Q: What is the target, and where is its site?

A: It is a CdiI immunity protein domain-containing protein from Roseimicrobium gellanilyticum. The site spans helices, strands and nearby loops. The structures and binding effects discussed here are all predictions, not experimental results.

Q: The binder is a nanobody, and both chains are numbered sequentially.

Target: MPRNMLTFRKDRWQGNGWPSIDIDPAEARYFPRLLAHLIATYGAAPTSVVETLDGYIADLTLLGTEVQVLLDTWTFSFAMPDESVRDRLLAELEQLPAEYFEDAASFSSDCFEAKFRRLAD

Starting binder: QVQLQESGGGLVQPGGSLRLSCAASGSIFSGAFMGWYRQAPGKQREPVAISISEDVTVYAEPVKGRFTISRDNAQNKVYLQMNSLKPEDTAVYYCWLLSFRLDLVSWGQGTQVTVSS

Backbone model:
């Protein structure tokens, strides 16, 4: 199967003005993988996760700031009020190996180990 | 609504071992992230070992090769085996759970681990 590779871009949420990182493609399998990465790399502390009609919203703290992660049918994005934290996270995401979020071996080689099939479902 | 209770902390000499246990109320382990965070004085709470599933575990780099997380879904427990302990491992260790099924994040009250001569 052709692999999909996440791309990241700088943006800003319209509703609250928070600096954001927008992610393509918006596929549900990447939501728990992004959370696992943020926990492992930045010590993120999730405070809530809510299922919506077509996706998920998670709230967490990391690097001294609030972060919200949103996934729905068309949108995958996370945002925080601290623009310098957003810029740091974006720069570091862009340095990850291209297959980092696709491959269970990538999880096991960097900071953690992941078995793709249970989370992808 | 899930309560997490840690046990097994204490005082240990450098190079020693401890095993932490966490018991969860209810039957919520399927599909949950479970694991351990720690917080040293003056520092932010940091992940130590997170079990994403029975097959998938994430370890913080400073503990890799020394700590092992395991889970017993039938008994609603998660464990942290801590070997080759160092003074820098001194912290309050918190059990943690995230359940997508229950829309729930829960933290234990914490158990103190002190590594000192």
């Amino acid at each position: 199967m052709p692999r999909n590779m996440l791309t990241f871009r700088k943006d800003r949420w319209q509703g609250n003005g928070w600096p954001s990182i927008d992610i393509d493609p918006a596929e549900a399998r990447y939501f728990p993988r992004l959370l696992a990465h943020l926990i492992a790399t930045y010590g993120a502390a999730p405070t809530s996760v809510v299922e919506t009609l077509d996706g998920y919203i998670a709230d967490l703290t990391l690097l001294g700031t609030e972060v919200q992660v949103l996934l729905d049918t068309w949108t995958f994005s996370f945002a925080m009020p601290d623009e310098s934290v957003r810029d740091r996270l974006l720069a570091e995401l862009e340095q990850l190996p291209a297959e980092y979020f696709e491959d269970a071996a990538s999880f096991s080689s960097d900071c953690f180990e992941a078995k793709f099939r249970r989370l992808a479902d | 609504q899930v309560q997490l209770q840690e046990s097994g902390g204490g005082l240990v000499q450098p190079g020693g071992s401890l095993r932490l246990s966490c018991a969860a109320s209810g039957s919520i382990f399927s599909g949950a992230f479970m694991g351990w965070y720690r917080q040293a004085p003056g520092k932010q709470r940091e992940p130590v070992a997170i079990s994403i599933s029975e097959d998938v575990t994430v370890y913080a780099e400073p503990v890799k090769g020394r700590f092992t997380i395991s889970r017993d879904n039938a008994q609603n427990k998660v464990y942290l085996q801590m070997n080759s302990l160092k003074p820098e491992d001194t912290a309050v260790y918190y059990c943690w759970l995230l359940s997508f099924r229950l829309d729930l994040v829960s933290w234990g009250q914490g158990t103190q681990v002190t590594v000192s001569s």

What does D103P do in the binder's CDR3?

A: D103 has no dependable contacts, since the starting binder cannot be placed with confidence. The design comes out behind in the prediction. Its placement is just as uncertain, so contacts offer no explanation. The start remains the reference, the best design so far.

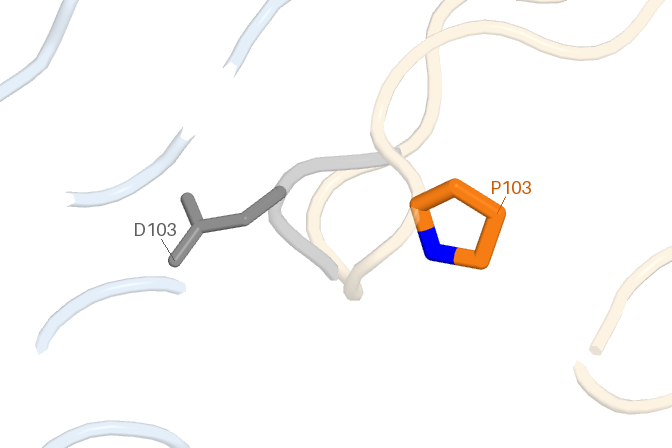
D103P, with no target residue near enough to draw; close-ups show old side chains in gray, new ones in orange and target residues in blue. Only one of the repeated predictions is pictured each time, with dashes for its possible hydrogen bonds; the text follows the consensus of the predictions, so the two can differ.

Q: What about V56D/L98I/R101E?

A: V56 in CDR2 and L98 and R101 in CDR3 likewise have no known partners. This is a predicted gain and becomes the reference. The binder now has a defined position: D56 rests on target S106, I98 on target P46 and V49, and E101 grazes target C111 and K115. Removing a positive charge near that lysine may help, but no single substitution can be credited.

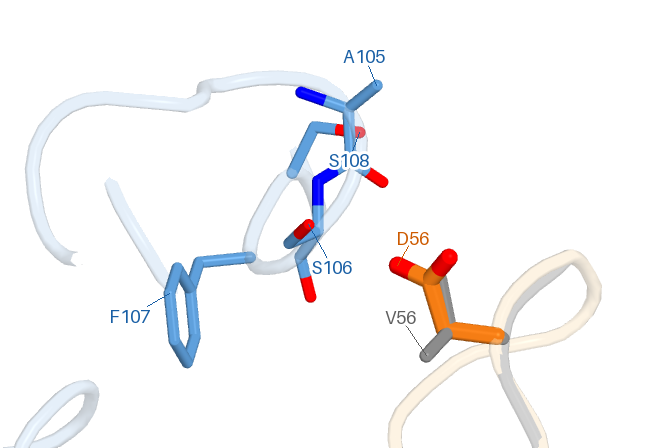
V56D beside target A105, S106, F107 and S108.

Q: And L104S?

A: L104, in CDR3, only brushes target V49. Predicted binding is reduced, so the reference stays. Serine brushes V49 too, but the binder shifts and its F33 loses target L35. The leucine's nonpolar bulk may support the loop's shape.

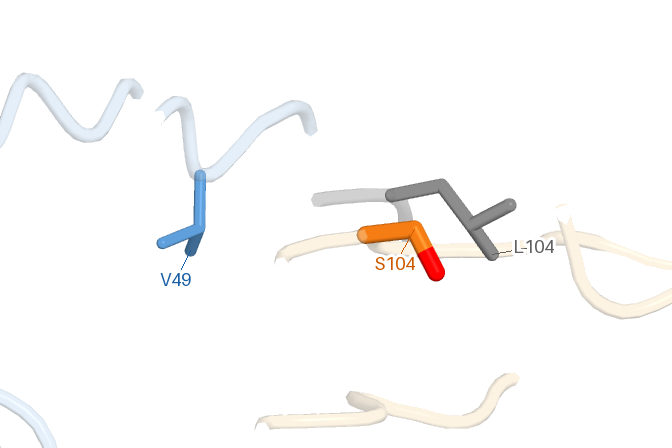
L104S beside target V49.

Q: How does G31S/S53R/V105A fare?

A: G31 in CDR1 lightly touches target S109, C111 and F112, and S53 in CDR2 skims target S108 and S109. V105 in CDR3 lies against target P46, T47 and S48. The combination is computed to be unfavorable and is dropped. The binder's placement becomes unreliable. Larger residues at 31 and 53 may crowd the surface, or alanine may cover too little at 105.

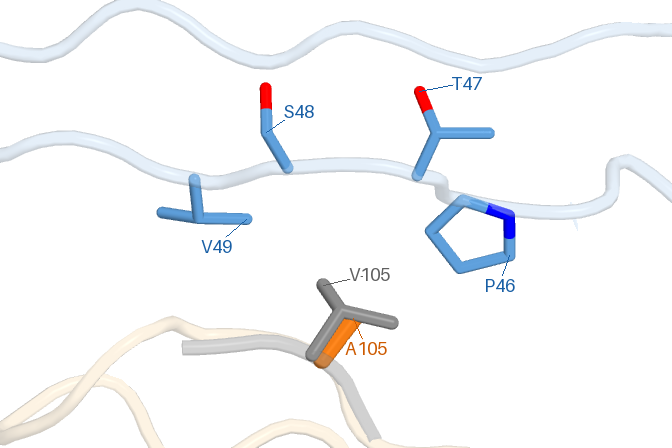
V105A with target P46, T47, S48 and V49.

Q: What happens with L104I?

A: L104 has just its faint contact with target V49. Predicted binding is essentially unchanged, and leucine stays. Isoleucine makes the same light touch, consistent with either bulky nonpolar residue serving where serine falls short.

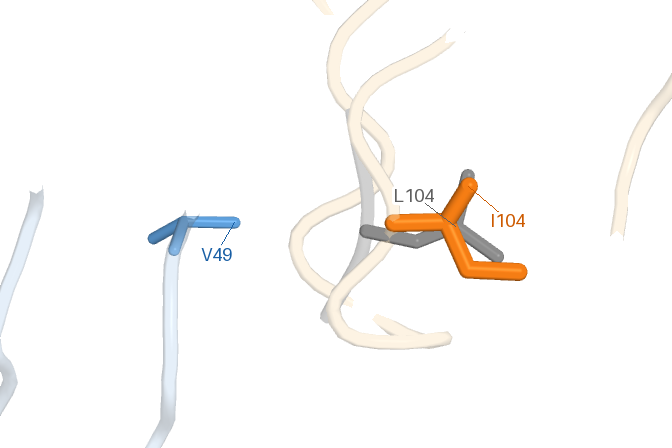
L104I next to target V49.

Q: What does I52F do in CDR2?

A: I52 sits against target A36, in a helix. The substitution is predicted to strengthen binding and is carried forward. F52 reaches target A36, I39 and A40. Binder Y37 picks up target A45 and binder F100 gains target P32, though binder F33 loses target L35. The broad ring probably covers more of this hydrophobic face, whose small alanines leave it room.

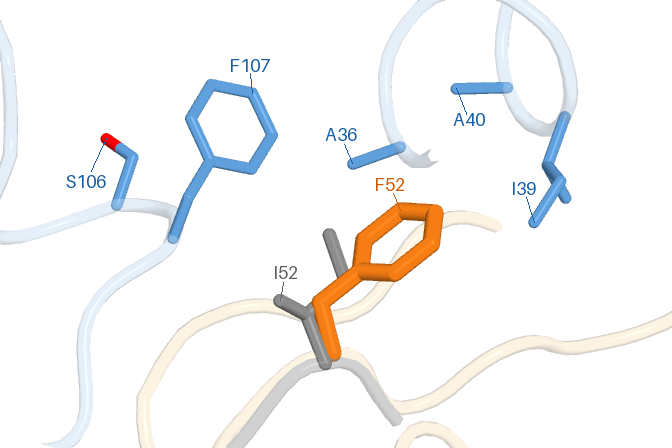
I52F with target A36, I39, A40, S106 and F107.

Q: What about D103P on this reference?

A: D103 now hydrogen-bonds to target Y56 and forms a salt bridge with target K115, but lies near the like-charged target E51. The design comes out ahead in the prediction and becomes the reference. P103 nestles against target V49, V50, E51 and Y56. Binder E101 settles onto target C111, while binder F100 loses a backbone hydrogen bond to K115. Trading repulsion for nonpolar packing seems to outweigh the lost polar bonds. The opposite result in the starting binder suggests that this benefit requires a loop already seated on the target.

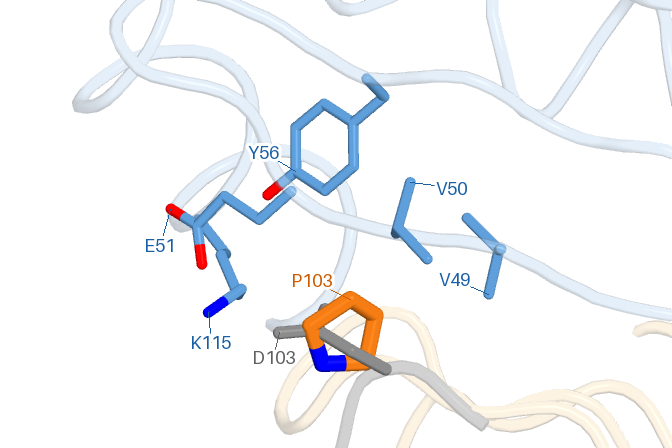
D103P among target V49, V50, E51, Y56 and K115.

Q: And F33L in CDR1?

A: F33 leans on target P32 and A36. The result is a large predicted loss, so phenylalanine stays. L33 touches target P32 and L35. Binder P47, F100 and W107 gain contacts, but binder F52 loses target I39 and A40, and binder W96 loses target P46. The ring at 33 may help hold its neighbors in position.

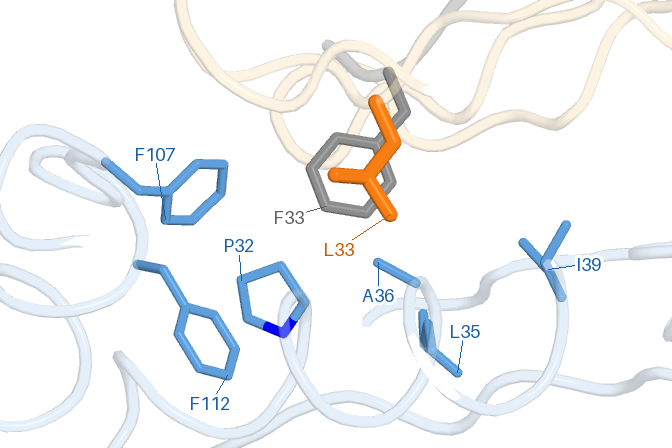
F33L with target P32, L35, A36, I39, F107 and F112.

Q: What does the reversion F52I do?

A: F52 currently contacts target A36, I39, A40 and F107. Reverting is predicted to weaken binding greatly, and the reference stands. Isoleucine keeps only F107, although binder F100 regains its backbone bond to target K115. This again suggests that covering the helix takes the ring's reach.

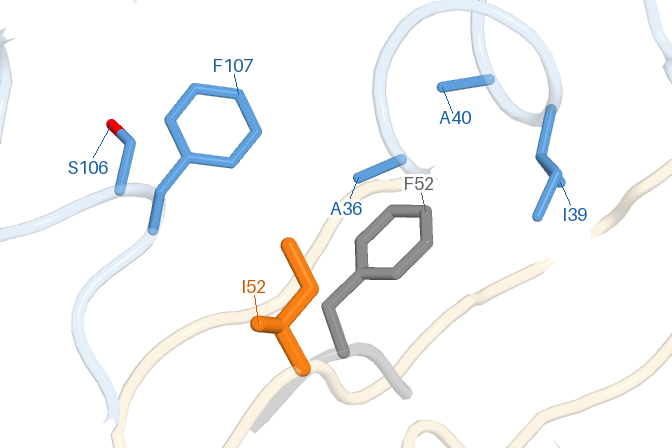
F52I beside target A36, I39, A40, S106 and F107.

Q: How about F52E/I98W/F100G?

A: F52 covers that same patch, I98 meets target V49, and F100 in CDR3 sits among target F31, P32, L35 and F112. The design comes out far behind in the prediction and is set aside. No trustworthy placement remains. A charge on a hydrophobic face, extra bulk at 98 and a missing ring at 100 could each be responsible.

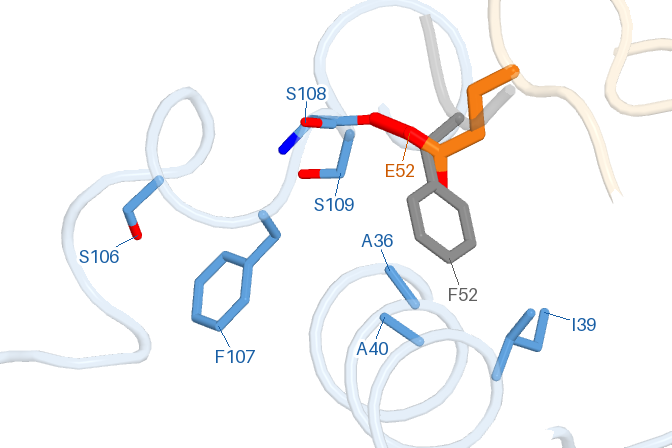
F52E near target A36, I39, A40 and S106 through S109.

Q: What does P103L change?

A: P103 contacts target V49, V50, E51 and Y56. Predicted binding holds about level, and proline is retained. Leucine keeps only E51 and Y56, yet does as well. Being nonpolar and uncharged here probably matters more than proline's rigidity.

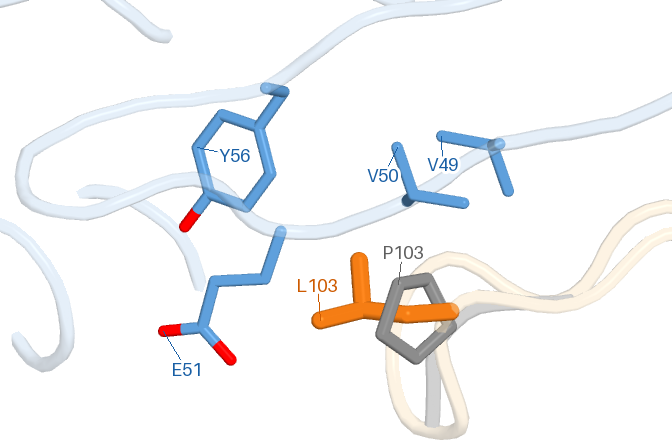
P103L with target V49, V50, E51 and Y56.

Q: And G31A/F33M/D56S?

A: G31 has no consistent partner, F33 rests on target P32 and A36, and D56 both touches and hydrogen-bonds to target S106. The set is computed to be strongly unfavorable and is not kept. The binder moves, leaving M33 on A36 alone and neither A31 nor S56 with a stable contact. Binder F52 loses target I39 and A40, and binder F100 loses target F112. Losing the ring at 33 is a plausible cause, given F33L, but is not isolated here.

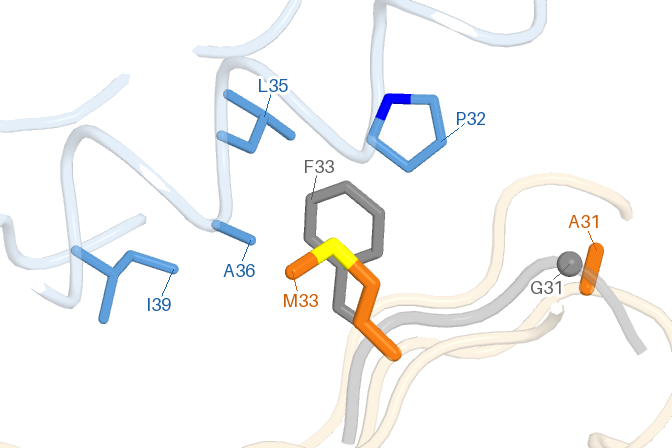
F33M and G31A with target P32, L35, A36 and I39.

Q: What does D56S do alone?

A: D56 has its hydrogen bond and packing with target S106. There is no appreciable predicted change, and aspartate stays. Serine just grazes target F107, and binder P47 gains target I39. The hydrogen bond appears dispensable, which points toward the CDR1 substitutions as the source of the preceding loss.

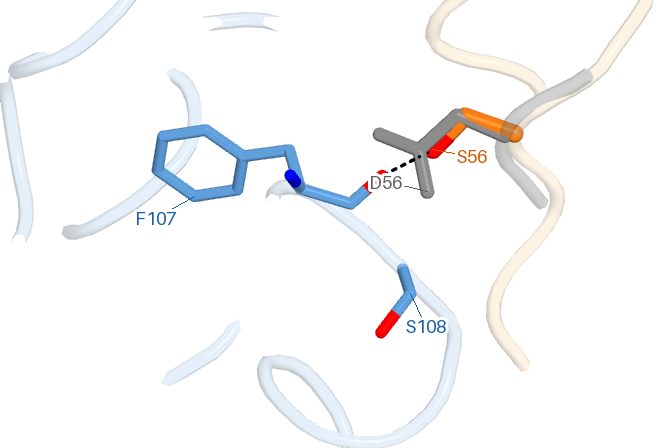
D56S near target F107 and S108.

Q: What about F52G/V58D/P103L?

A: F52 spans target A36, I39, A40 and F107, V58 in CDR2 touches target A40, and P103 meets target V49, V50, E51 and Y56. Predicted binding is sharply reduced, so the reference is unchanged. The binder can no longer be placed reliably. Since P103L alone is neutral, the likelier causes are removing the ring at 52, adding a charge beside the nonpolar A40, or both.

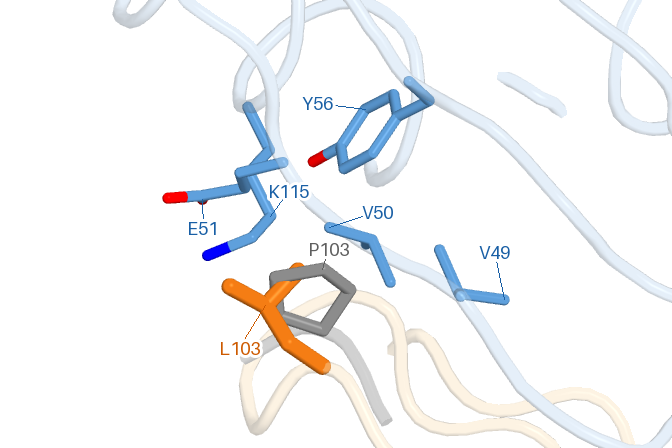
P103L beside target V49, V50, E51, Y56 and K115.

Q: And F52L?

A: F52 again starts on target A36, I39, A40 and F107. This is a predicted loss, milder than with F52I, and phenylalanine stays. Leucine holds only A36. Hydrophobicity alone seems insufficient without the ring's length and flat surface.

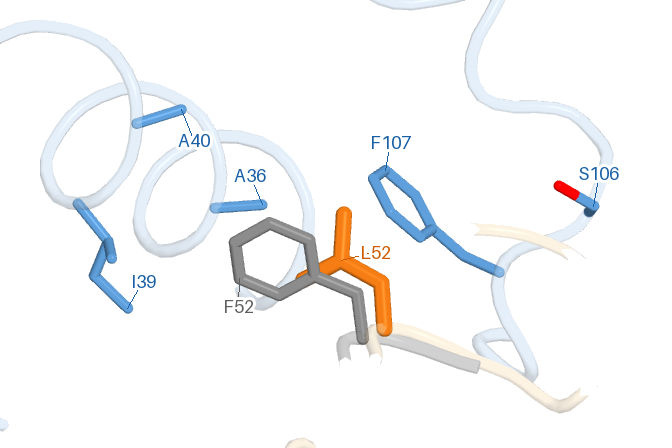
F52L with target A36, I39, A40, S106 and F107.

Q: What does V58Y do?

A: V58 lies against target A40. The substitution is computed to be favorable and joins the reference. Tyrosine also sits on A40, which binder F52 gives up, while binder P47 gains target I39. The larger ring may cover this end of the helix better, though the contacts only partly explain the gain.

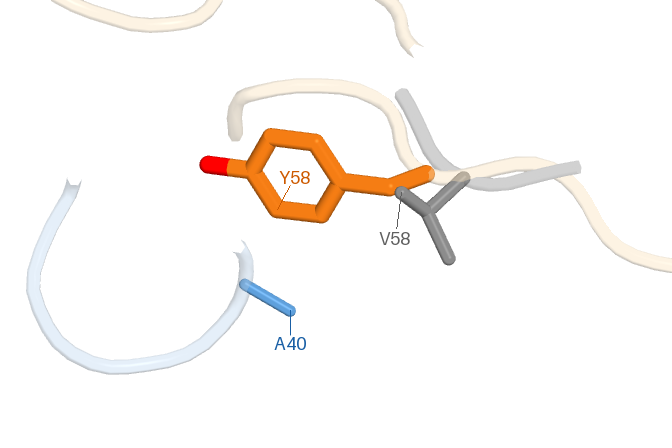
V58Y beside target A40.

Q: How does F100Y fare?

A: F100 is surrounded by target F31, P32, L35 and F112. The design falls far behind in the prediction and is discarded. Its position on the target becomes uncertain. Tyrosine adds only a hydroxyl, so this hydrophobic pocket probably lacks the space or the hydrogen-bond partner to accommodate it.

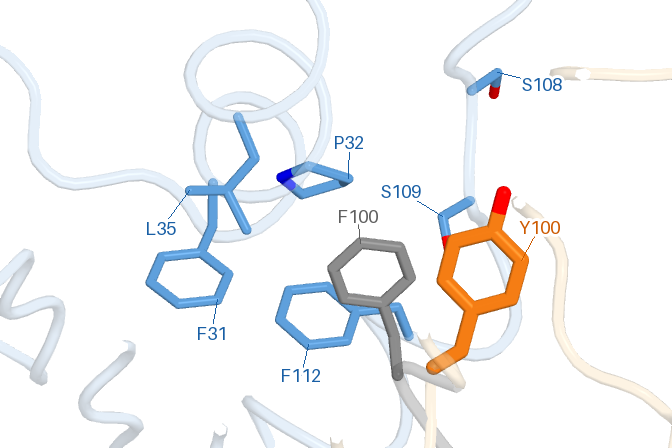
F100Y with target F31, P32, L35, S108, S109 and F112.

Q: What about P103L with Y58 in place?

A: P103 still meets target V49, V50, E51 and Y56. Predicted binding is about the same, and proline remains. Leucine again contacts E51 and Y56, and binder F52 recovers target A40. Either nonpolar residue seems to suit this spot.

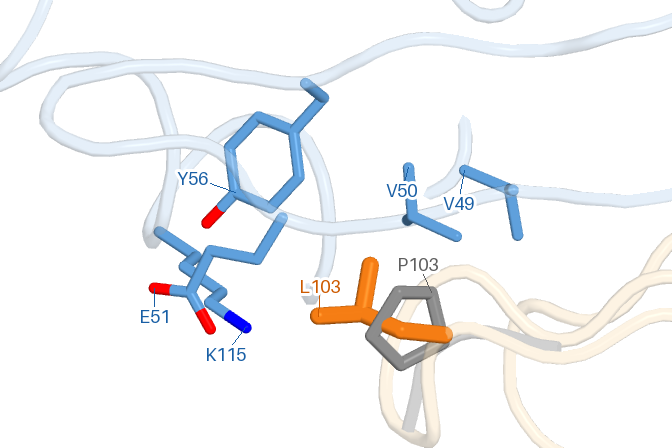
P103L among target V49, V50, E51, Y56 and K115.

Q: Which design is best overall?

A: The one carrying I52F/V56D/V58Y/L98I/R101E/D103P. It comes out far ahead of the start in the prediction, with a confidently modelled interface.

Its sequence: QVQLQESGGGLVQPGGSLRLSCAASGSIFSGAFMGWYRQAPGKQREPVAISFSEDDTYYAEPVKGRFTISRDNAQNKVYLQMNSLKPEDTAVYYCWLISFELPLVSWGQGTQVTVSS

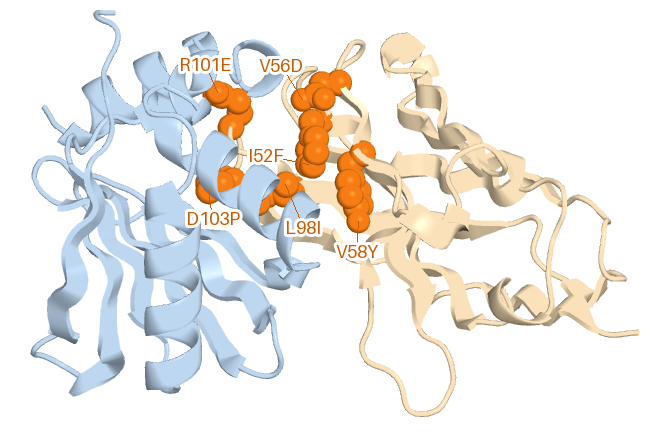
The final complex, with the target in pale blue, the binder in pale orange and side chains that differ from the start as orange spheres.

Q: What does this target want from a binder?

A: The predictions favor aromatic rings over its hydrophobic helices: binder F33 on target P32, A36 and F107, binder F52 on target A36, I39 and F107, and binder Y58 on target A40. Binder F100 fills the pocket formed by target F31, P32, L35 and F112.

Along the strands, they favor nonpolar proline or leucine at binder 103, near target E51 and Y56, with leucine or isoleucine at 104. Binder I98 and V105 add packing there, and binder Y37, W96 and W107 hydrogen-bond to the target backbone at A44 and P46. Binder E101 and L102 bond to target K115 through their backbones. None of these supporting positions is changed on its own. Position 56 accepts aspartate or serine.

The predictions argue against replacing the rings at binder 33 or 52 with aliphatic side chains, adding a hydroxyl at 100, shrinking 104 to serine, or leaving an acid at 103 beside target E51 once the loop is seated.